The target is the putative pre-16S rRNA nuclease of Helicobacter sp. 15-1451. Its binding site is a largely hydrophobic stretch of strands, bordered by helices and loops that carry both nonpolar and charged side chains. All structures and binding effects described here are computed rather than measured, and experiments might show otherwise.

Target sequence: MTQHIVAFDLGLKRIGVAFCYQNICVPLEPILRINRHQAAQECRKVLEQKKAELLVLGISLDSSSTDENQRRCEHFVSLLKISIPVVYVDEWGSSKEVAVGFKDKRDGKLDSLAALVILERFLLNHTKI

Starting minibinder, 63 residues: QDISYEDVIDIIIEIYEQAKSPKQKKEIKKKARALAIFALIGELPPRQYEKFIDIFIKMIKKQ

Binder helix 1 lies along the target's strands, from Phe19 to Pro27. Helix 2 also meets the strands and reaches across to target Phe102, Lys109, Leu113 and Leu116. Each candidate is made from the running best, initially the starting design.

The first candidate combines Y16V and I41N. Binder Tyr16, in helix 1, hydrogen-bonds to target Gln22 and rests against Ile24. Binder Ile41, in helix 2, sits among target Phe102, Lys109 and Leu113, and its backbone hydrogen-bonds to Lys105. Predicted binding is greatly reduced, and no reliable complex emerges. Removing the aromatic ring or placing an amide in nonpolar surroundings could each be responsible.

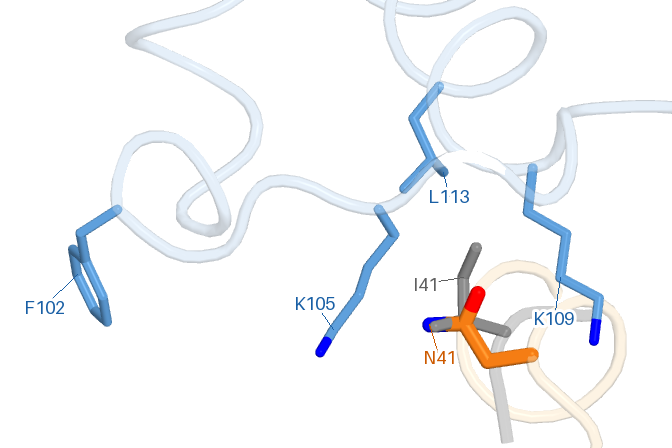
I41N with the old side chain in gray, the new one in orange, and target Phe102, Lys105, Lys109 and Leu113 in blue. Here and below, any dashes link polar atoms that lie close in one sampled model; the text counts only contacts that most of the models share.

The next pairing is E6V with I41Y. Binder Glu6, in helix 1, forms a salt bridge with target Lys50, while Ile41 occupies the patch beside target Phe102. The modelled interaction gets much weaker, leaving the binder's placement uncertain. Tyrosine may be too bulky for the patch, although its effect cannot be separated from that of the valine.

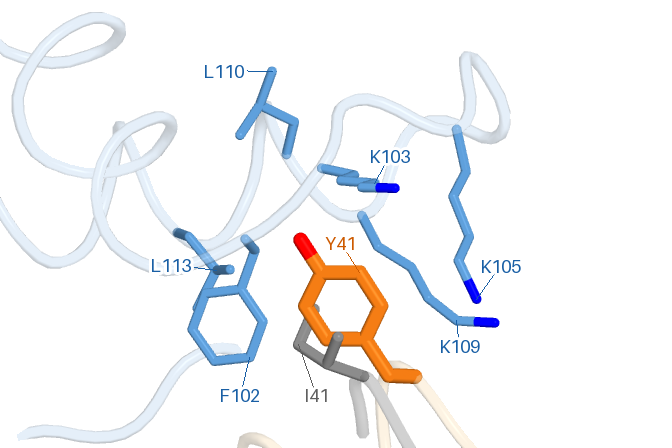
I41Y among target Phe102, Lys105, Lys109 and Leu113.

I41E changes only the binder residue that touches target Phe102, Lys109 and Leu113. It is computed to be strongly unfavorable, with no dependable binding geometry. The nearby lysines might seem to invite an acid, but the likely need here is for nonpolar contact, since a carboxylate gives up water at considerable cost.

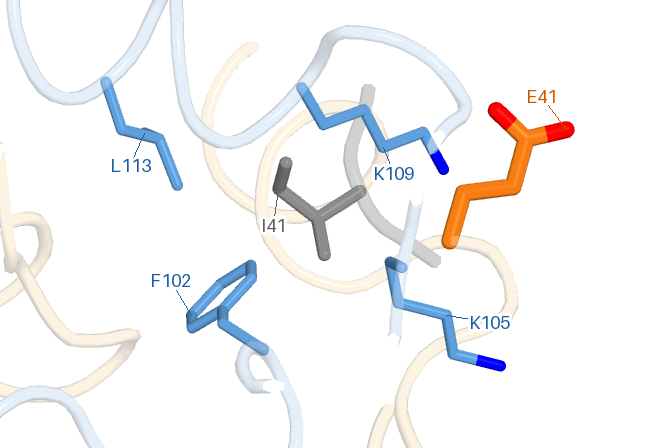
I41E beside target Phe102, Lys105, Lys109 and Leu113.

E6L and E17N both alter helix 1, where Glu6 pairs with target Lys50 and Glu17 lies against target Tyr21 and hydrogen-bonds to it. Together they are expected to reduce affinity sharply. The complex is too uncertain to reveal why, though leucine cannot pair with lysine and asparagine may be too short to keep the hydrogen bond.

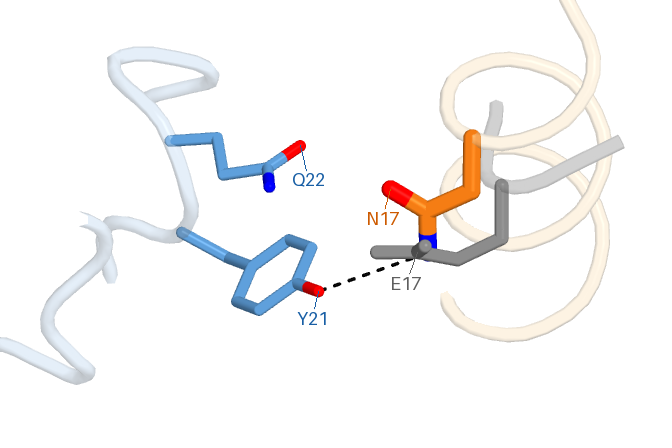
E17N near target Tyr21 and Gln22.

Another candidate carries E17Y and I37L. Binder Glu17 contacts target Tyr21, and Ile37, in helix 2, nestles against target Pro27, Leu113 and Leu116. The modelled interaction weakens greatly, and no trustworthy pose results. An added ring could crowd target Tyr21, or leucine's different branching could fit poorly against target Pro27.

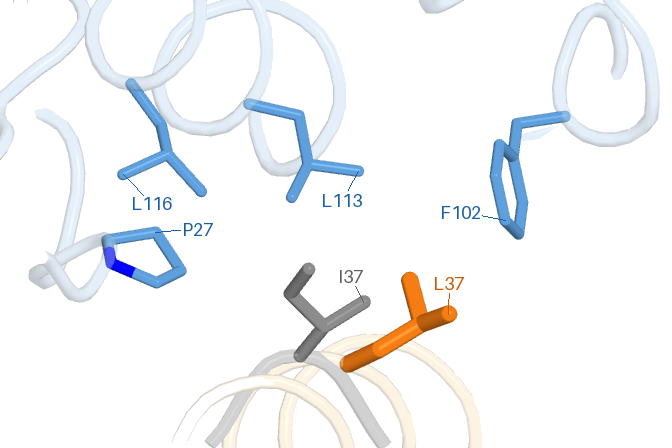
I37L with target Pro27, Phe102, Leu113 and Leu116.

E6Q and E17A replace the two binder glutamates that engage target Lys50 and Tyr21. Predicted binding is essentially unchanged, so the starting design remains the running best. Gln6 only grazes target Leu28 and Lys50, and Ala17 hardly reaches target Tyr21. Meanwhile, binder Ile9 and Ile13 gain contacts with target Leu28 and Ile24, respectively, and binder Tyr16 gains a hydrogen bond to the backbone of target Gln22. Both glutamates thus appear dispensable, which suggests that the earlier losses came from the particular replacements or their companion mutations.

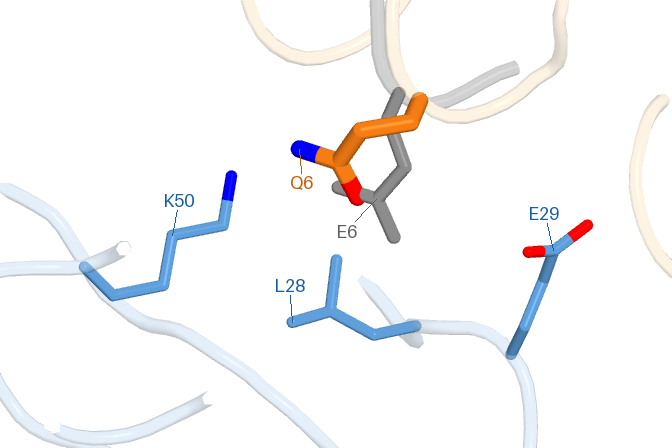
E6Q near target Leu28, Glu29 and Lys50.

E6V is next combined with R33F. Binder Glu6 pairs with target Lys50, while Arg33, in helix 2, lies against target Leu116 and forms a salt bridge with Glu120. This candidate is expected to reduce affinity, and its docking is unresolved. Phenylalanine cannot replace arginine's charge pairing, but a nonpolar residue at binder position 6 may also contribute.

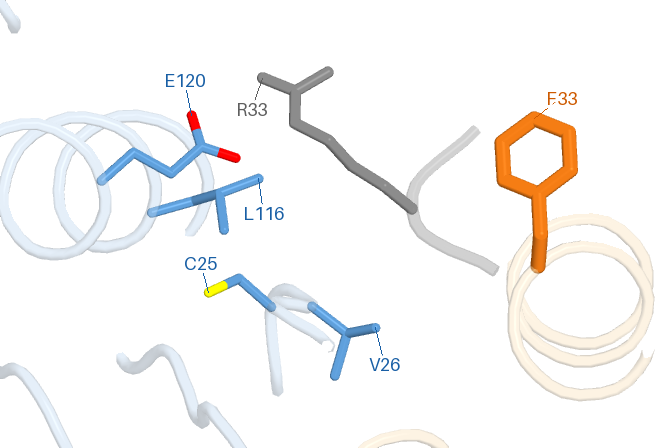
R33F, laid onto the earlier design's pose, with target Cys25, Val26, Leu116 and Glu120.

K29E and I37V both fall in helix 2. Binder Lys29 touches target Asn23 and Ile24, and binder Ile37 touches target Pro27, Leu113 and Leu116. Predicted binding is improved, and this candidate becomes the running best. Binder Glu29 retains the contact with target Asn23, while Val37 keeps those with target Pro27 and Leu113. Valine preserves isoleucine's branching in a smaller volume and may seat more easily, but the contacts show no obvious gain, and neither mutation can be credited alone.

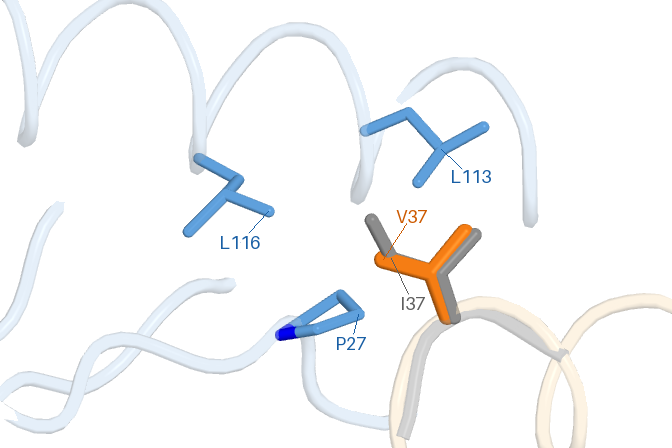
I37V beside target Pro27, Leu113 and Leu116.

On this background come Y16Q and I28Q. Binder Tyr16 now rests against target Tyr21, Gln22 and Ile24, while Ile28, in helix 2, just brushes target Ile24. The pair is computed to be highly unfavorable and yields no credible pose. Glutamine probably cannot replace the broad surface of the ring, and losing Ile28 might also disturb the binder's own packing.

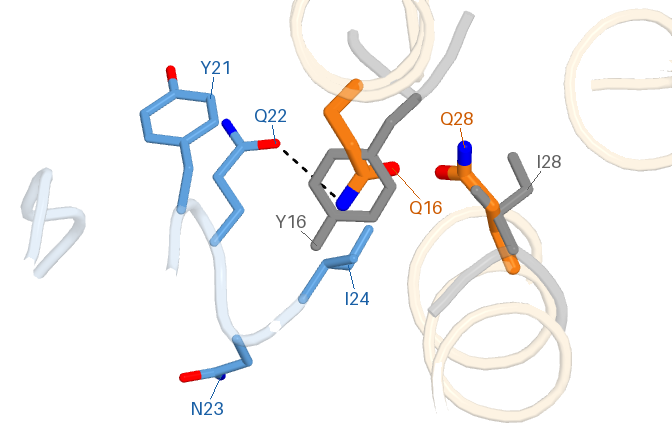
Y16Q and I28Q with target Tyr21, Gln22, Asn23 and Ile24.

I41A trims a side chain that, in the running best, contacts target Phe102 and Lys109. The modelled interaction is about as strong as before, and the mutation is not kept. Ala41 still touches target Phe102, although Glu43, in a binder loop, loses its salt bridge with target Lys109. A large side chain is apparently unnecessary at this position.

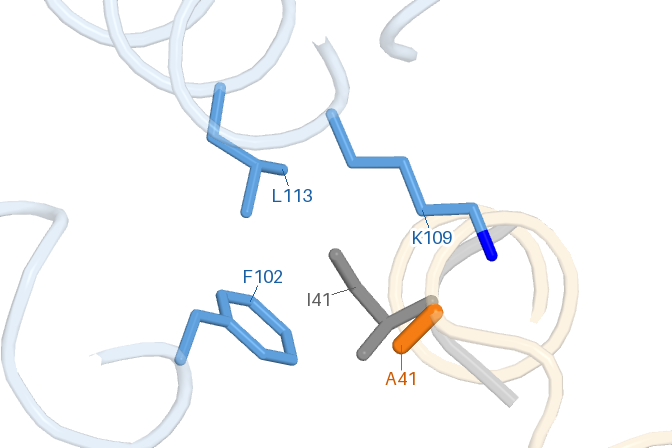
I41A near target Phe102, Lys109 and Leu113.

I41V removes just one carbon from the same isoleucine beside target Phe102 and Lys109. It is expected to enhance affinity and joins K29E and I37V in the running best. Val41 contacts target Phe102 and Leu113, and its backbone hydrogen-bonds to target Lys105, though a salt bridge between binder Asp10 and target Lys50 is lost. Here the gain belongs to a single mutation. Valine plausibly offers more nonpolar surface than alanine while letting the backbone settle better than isoleucine does.

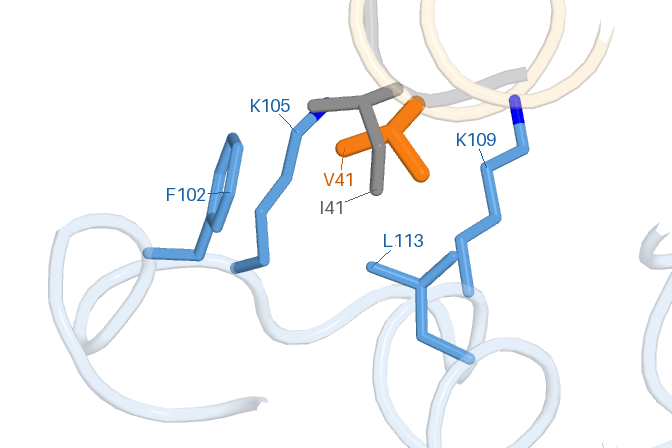
I41V among target Phe102, Lys105, Lys109 and Leu113.

E29R and L40F are then introduced together. Binder Glu29 touches target Asn23. Binder Leu40, in helix 2, fits among target Pro27, Leu28, Glu29 and Lys109, with a backbone hydrogen bond to that lysine. Predicted binding is reduced. Arg29 reaches target Asn23 and Ile24, while Phe40 exchanges contact with target Glu29 for Ser112. Binder Glu6 gains contact with target Leu28 as binder Tyr5 loses it, and Arg33 no longer lies against target Leu116 and Glu120. These scattered changes suggest that the larger ring may shift the binder.

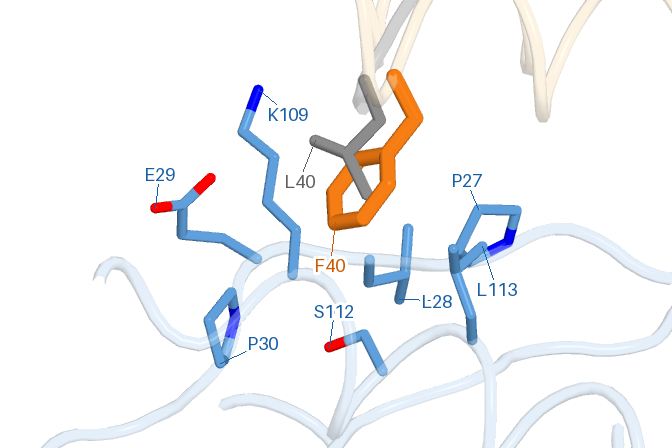
L40F with target Pro27, Leu28, Glu29, Lys109 and Ser112.

E17M and L40M replace the binder's hydrogen-bond partner for target Tyr21 and the leucine between target Pro27 and Lys109. The modelled interaction gets weaker. Met17 still touches target Tyr21 but makes no hydrogen bond, and Met40 lacks both the contact with target Glu29 and the backbone bond to Lys109. Since alanine was tolerated at binder position 17, Met40 is the likelier cause, though it is not tested alone.

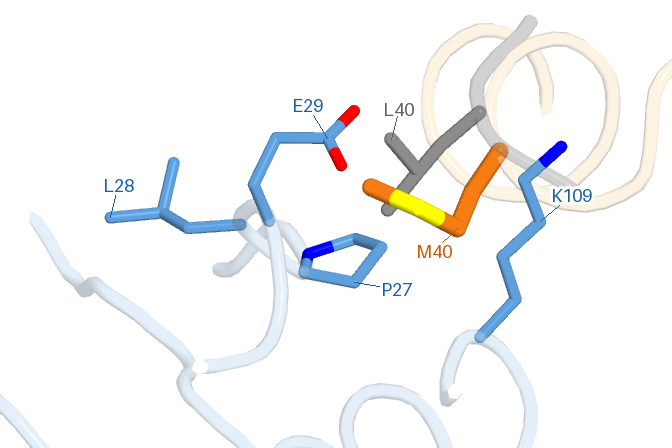
L40M beside target Pro27, Leu28, Glu29 and Lys109.

Y5M and V41D involve both helices. Binder Tyr5, in helix 1, hydrogen-bonds to the backbone of target Pro27 and leans on Leu28, while Val41 meets target Phe102 and Leu113. Predicted binding falls steeply, with no well-defined complex. Methionine lacks tyrosine's hydroxyl, and aspartate puts a charge where glutamate alone was unfavorable, so both may contribute.

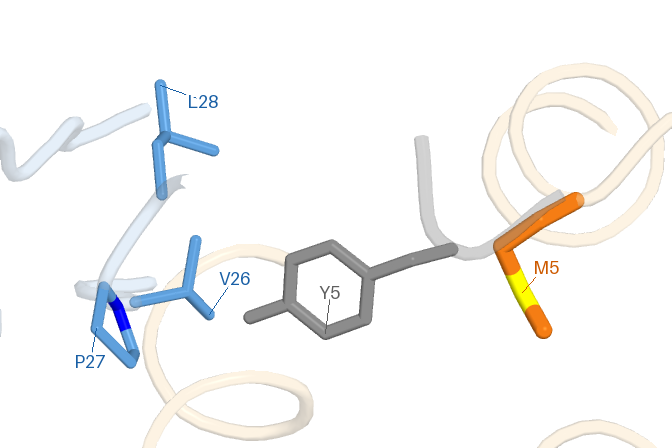
Y5M, laid onto the earlier design's pose, with target Val26, Pro27 and Leu28.

L40F by itself replaces the leucine that contacts target Pro27, Leu28, Glu29 and Lys109. The mutation is computed to be unfavorable. Phe40 keeps the backbone hydrogen bond but again trades target Glu29 for Ser112. Binder Tyr5 again loses contact with target Leu28, as does binder Arg33 with target Leu116. The ring alone is therefore enough to cause these changes, probably because it is too bulky for the space.

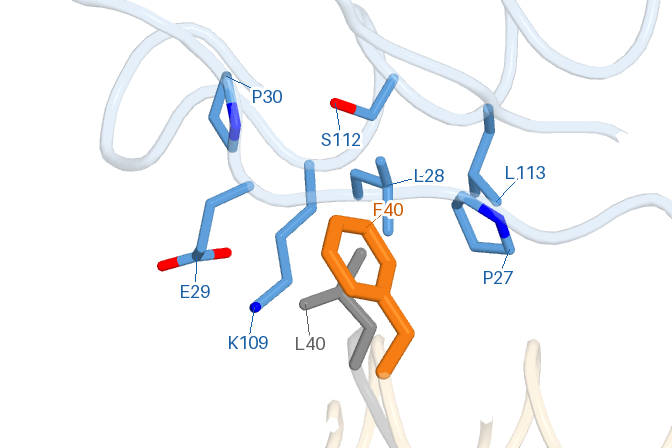
L40F among target Pro27, Leu28, Glu29, Lys109 and Ser112.

E29R is now paired with A32G in helix 2. Binder Glu29 contacts target Asn23, and Ala32 only skims target Ile24 and Val26. The modelled interaction gets stronger, and both mutations are kept. Arg29 spans target Asn23 and Ile24, while Gly32 makes no consistent contact. Binder Ile9 and Ile13 pick up target Leu28 and Phe19, respectively, and Tyr16 hydrogen-bonds to the backbone of target Gln22, although Leu40 loses target Leu28. Arginine's reach and the room left by the missing methyl group may help the helices settle onto the strands, but their separate effects are unknown.

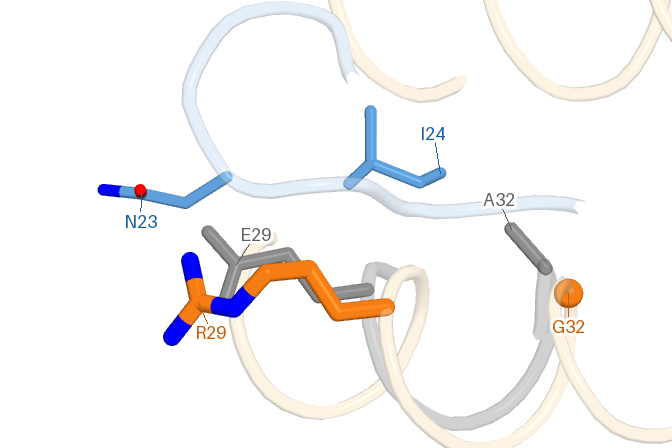
E29R and A32G near target Asn23 and Ile24.

This candidate is the best overall. It differs from the start by K29R, A32G, I37V and I41V, and its predicted binding is greatly improved, with a confidently modelled interface.

Final sequence: QDISYEDVIDIIIEIYEQAKSPKQKKEIRKKGRALAVFALVGELPPRQYEKFIDIFIKMIKKQ

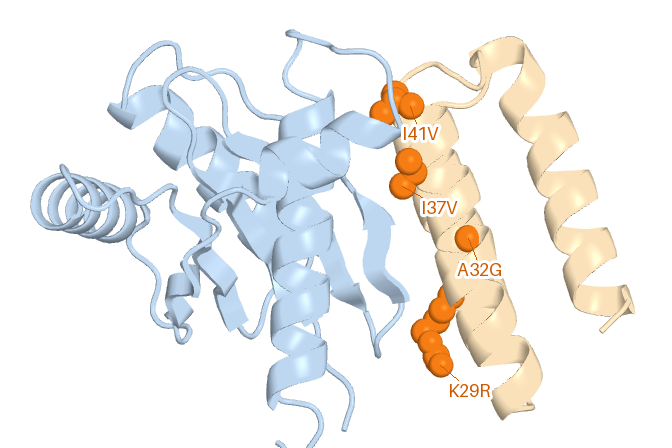
The whole final complex, with the target in pale blue, the binder in pale orange, and side chains that differ from the start as orange spheres.

For this target, the predictions favor a nonpolar binder face built from modestly sized side chains. Binder Ile9, Ile13 and Ala36 cover the strands around target Phe19, Tyr21 and Val26, while Val37, Leu40 and Val41 extend the interface from target Pro27 to Phe102 and Leu113. The clearest preferences are for leucine over phenylalanine at binder position 40 and for a small nonpolar residue, preferably valine, at 41. Charge is best avoided at 41, and candidates with asparagine or tyrosine there also fare poorly.

Around this center, the predictions favor keeping binder Tyr5 and Tyr16, which combine ring contacts with hydrogen bonds to the target's backbone, and Arg33, which pairs with target Glu120. They also favor binder Arg29 together with Gly32, although all of these preferences rest on paired mutations. The polar contacts of binder Glu6 and Glu17 seem less important, but position 6 is best kept polar, since every candidate with valine or leucine there has weaker predicted binding.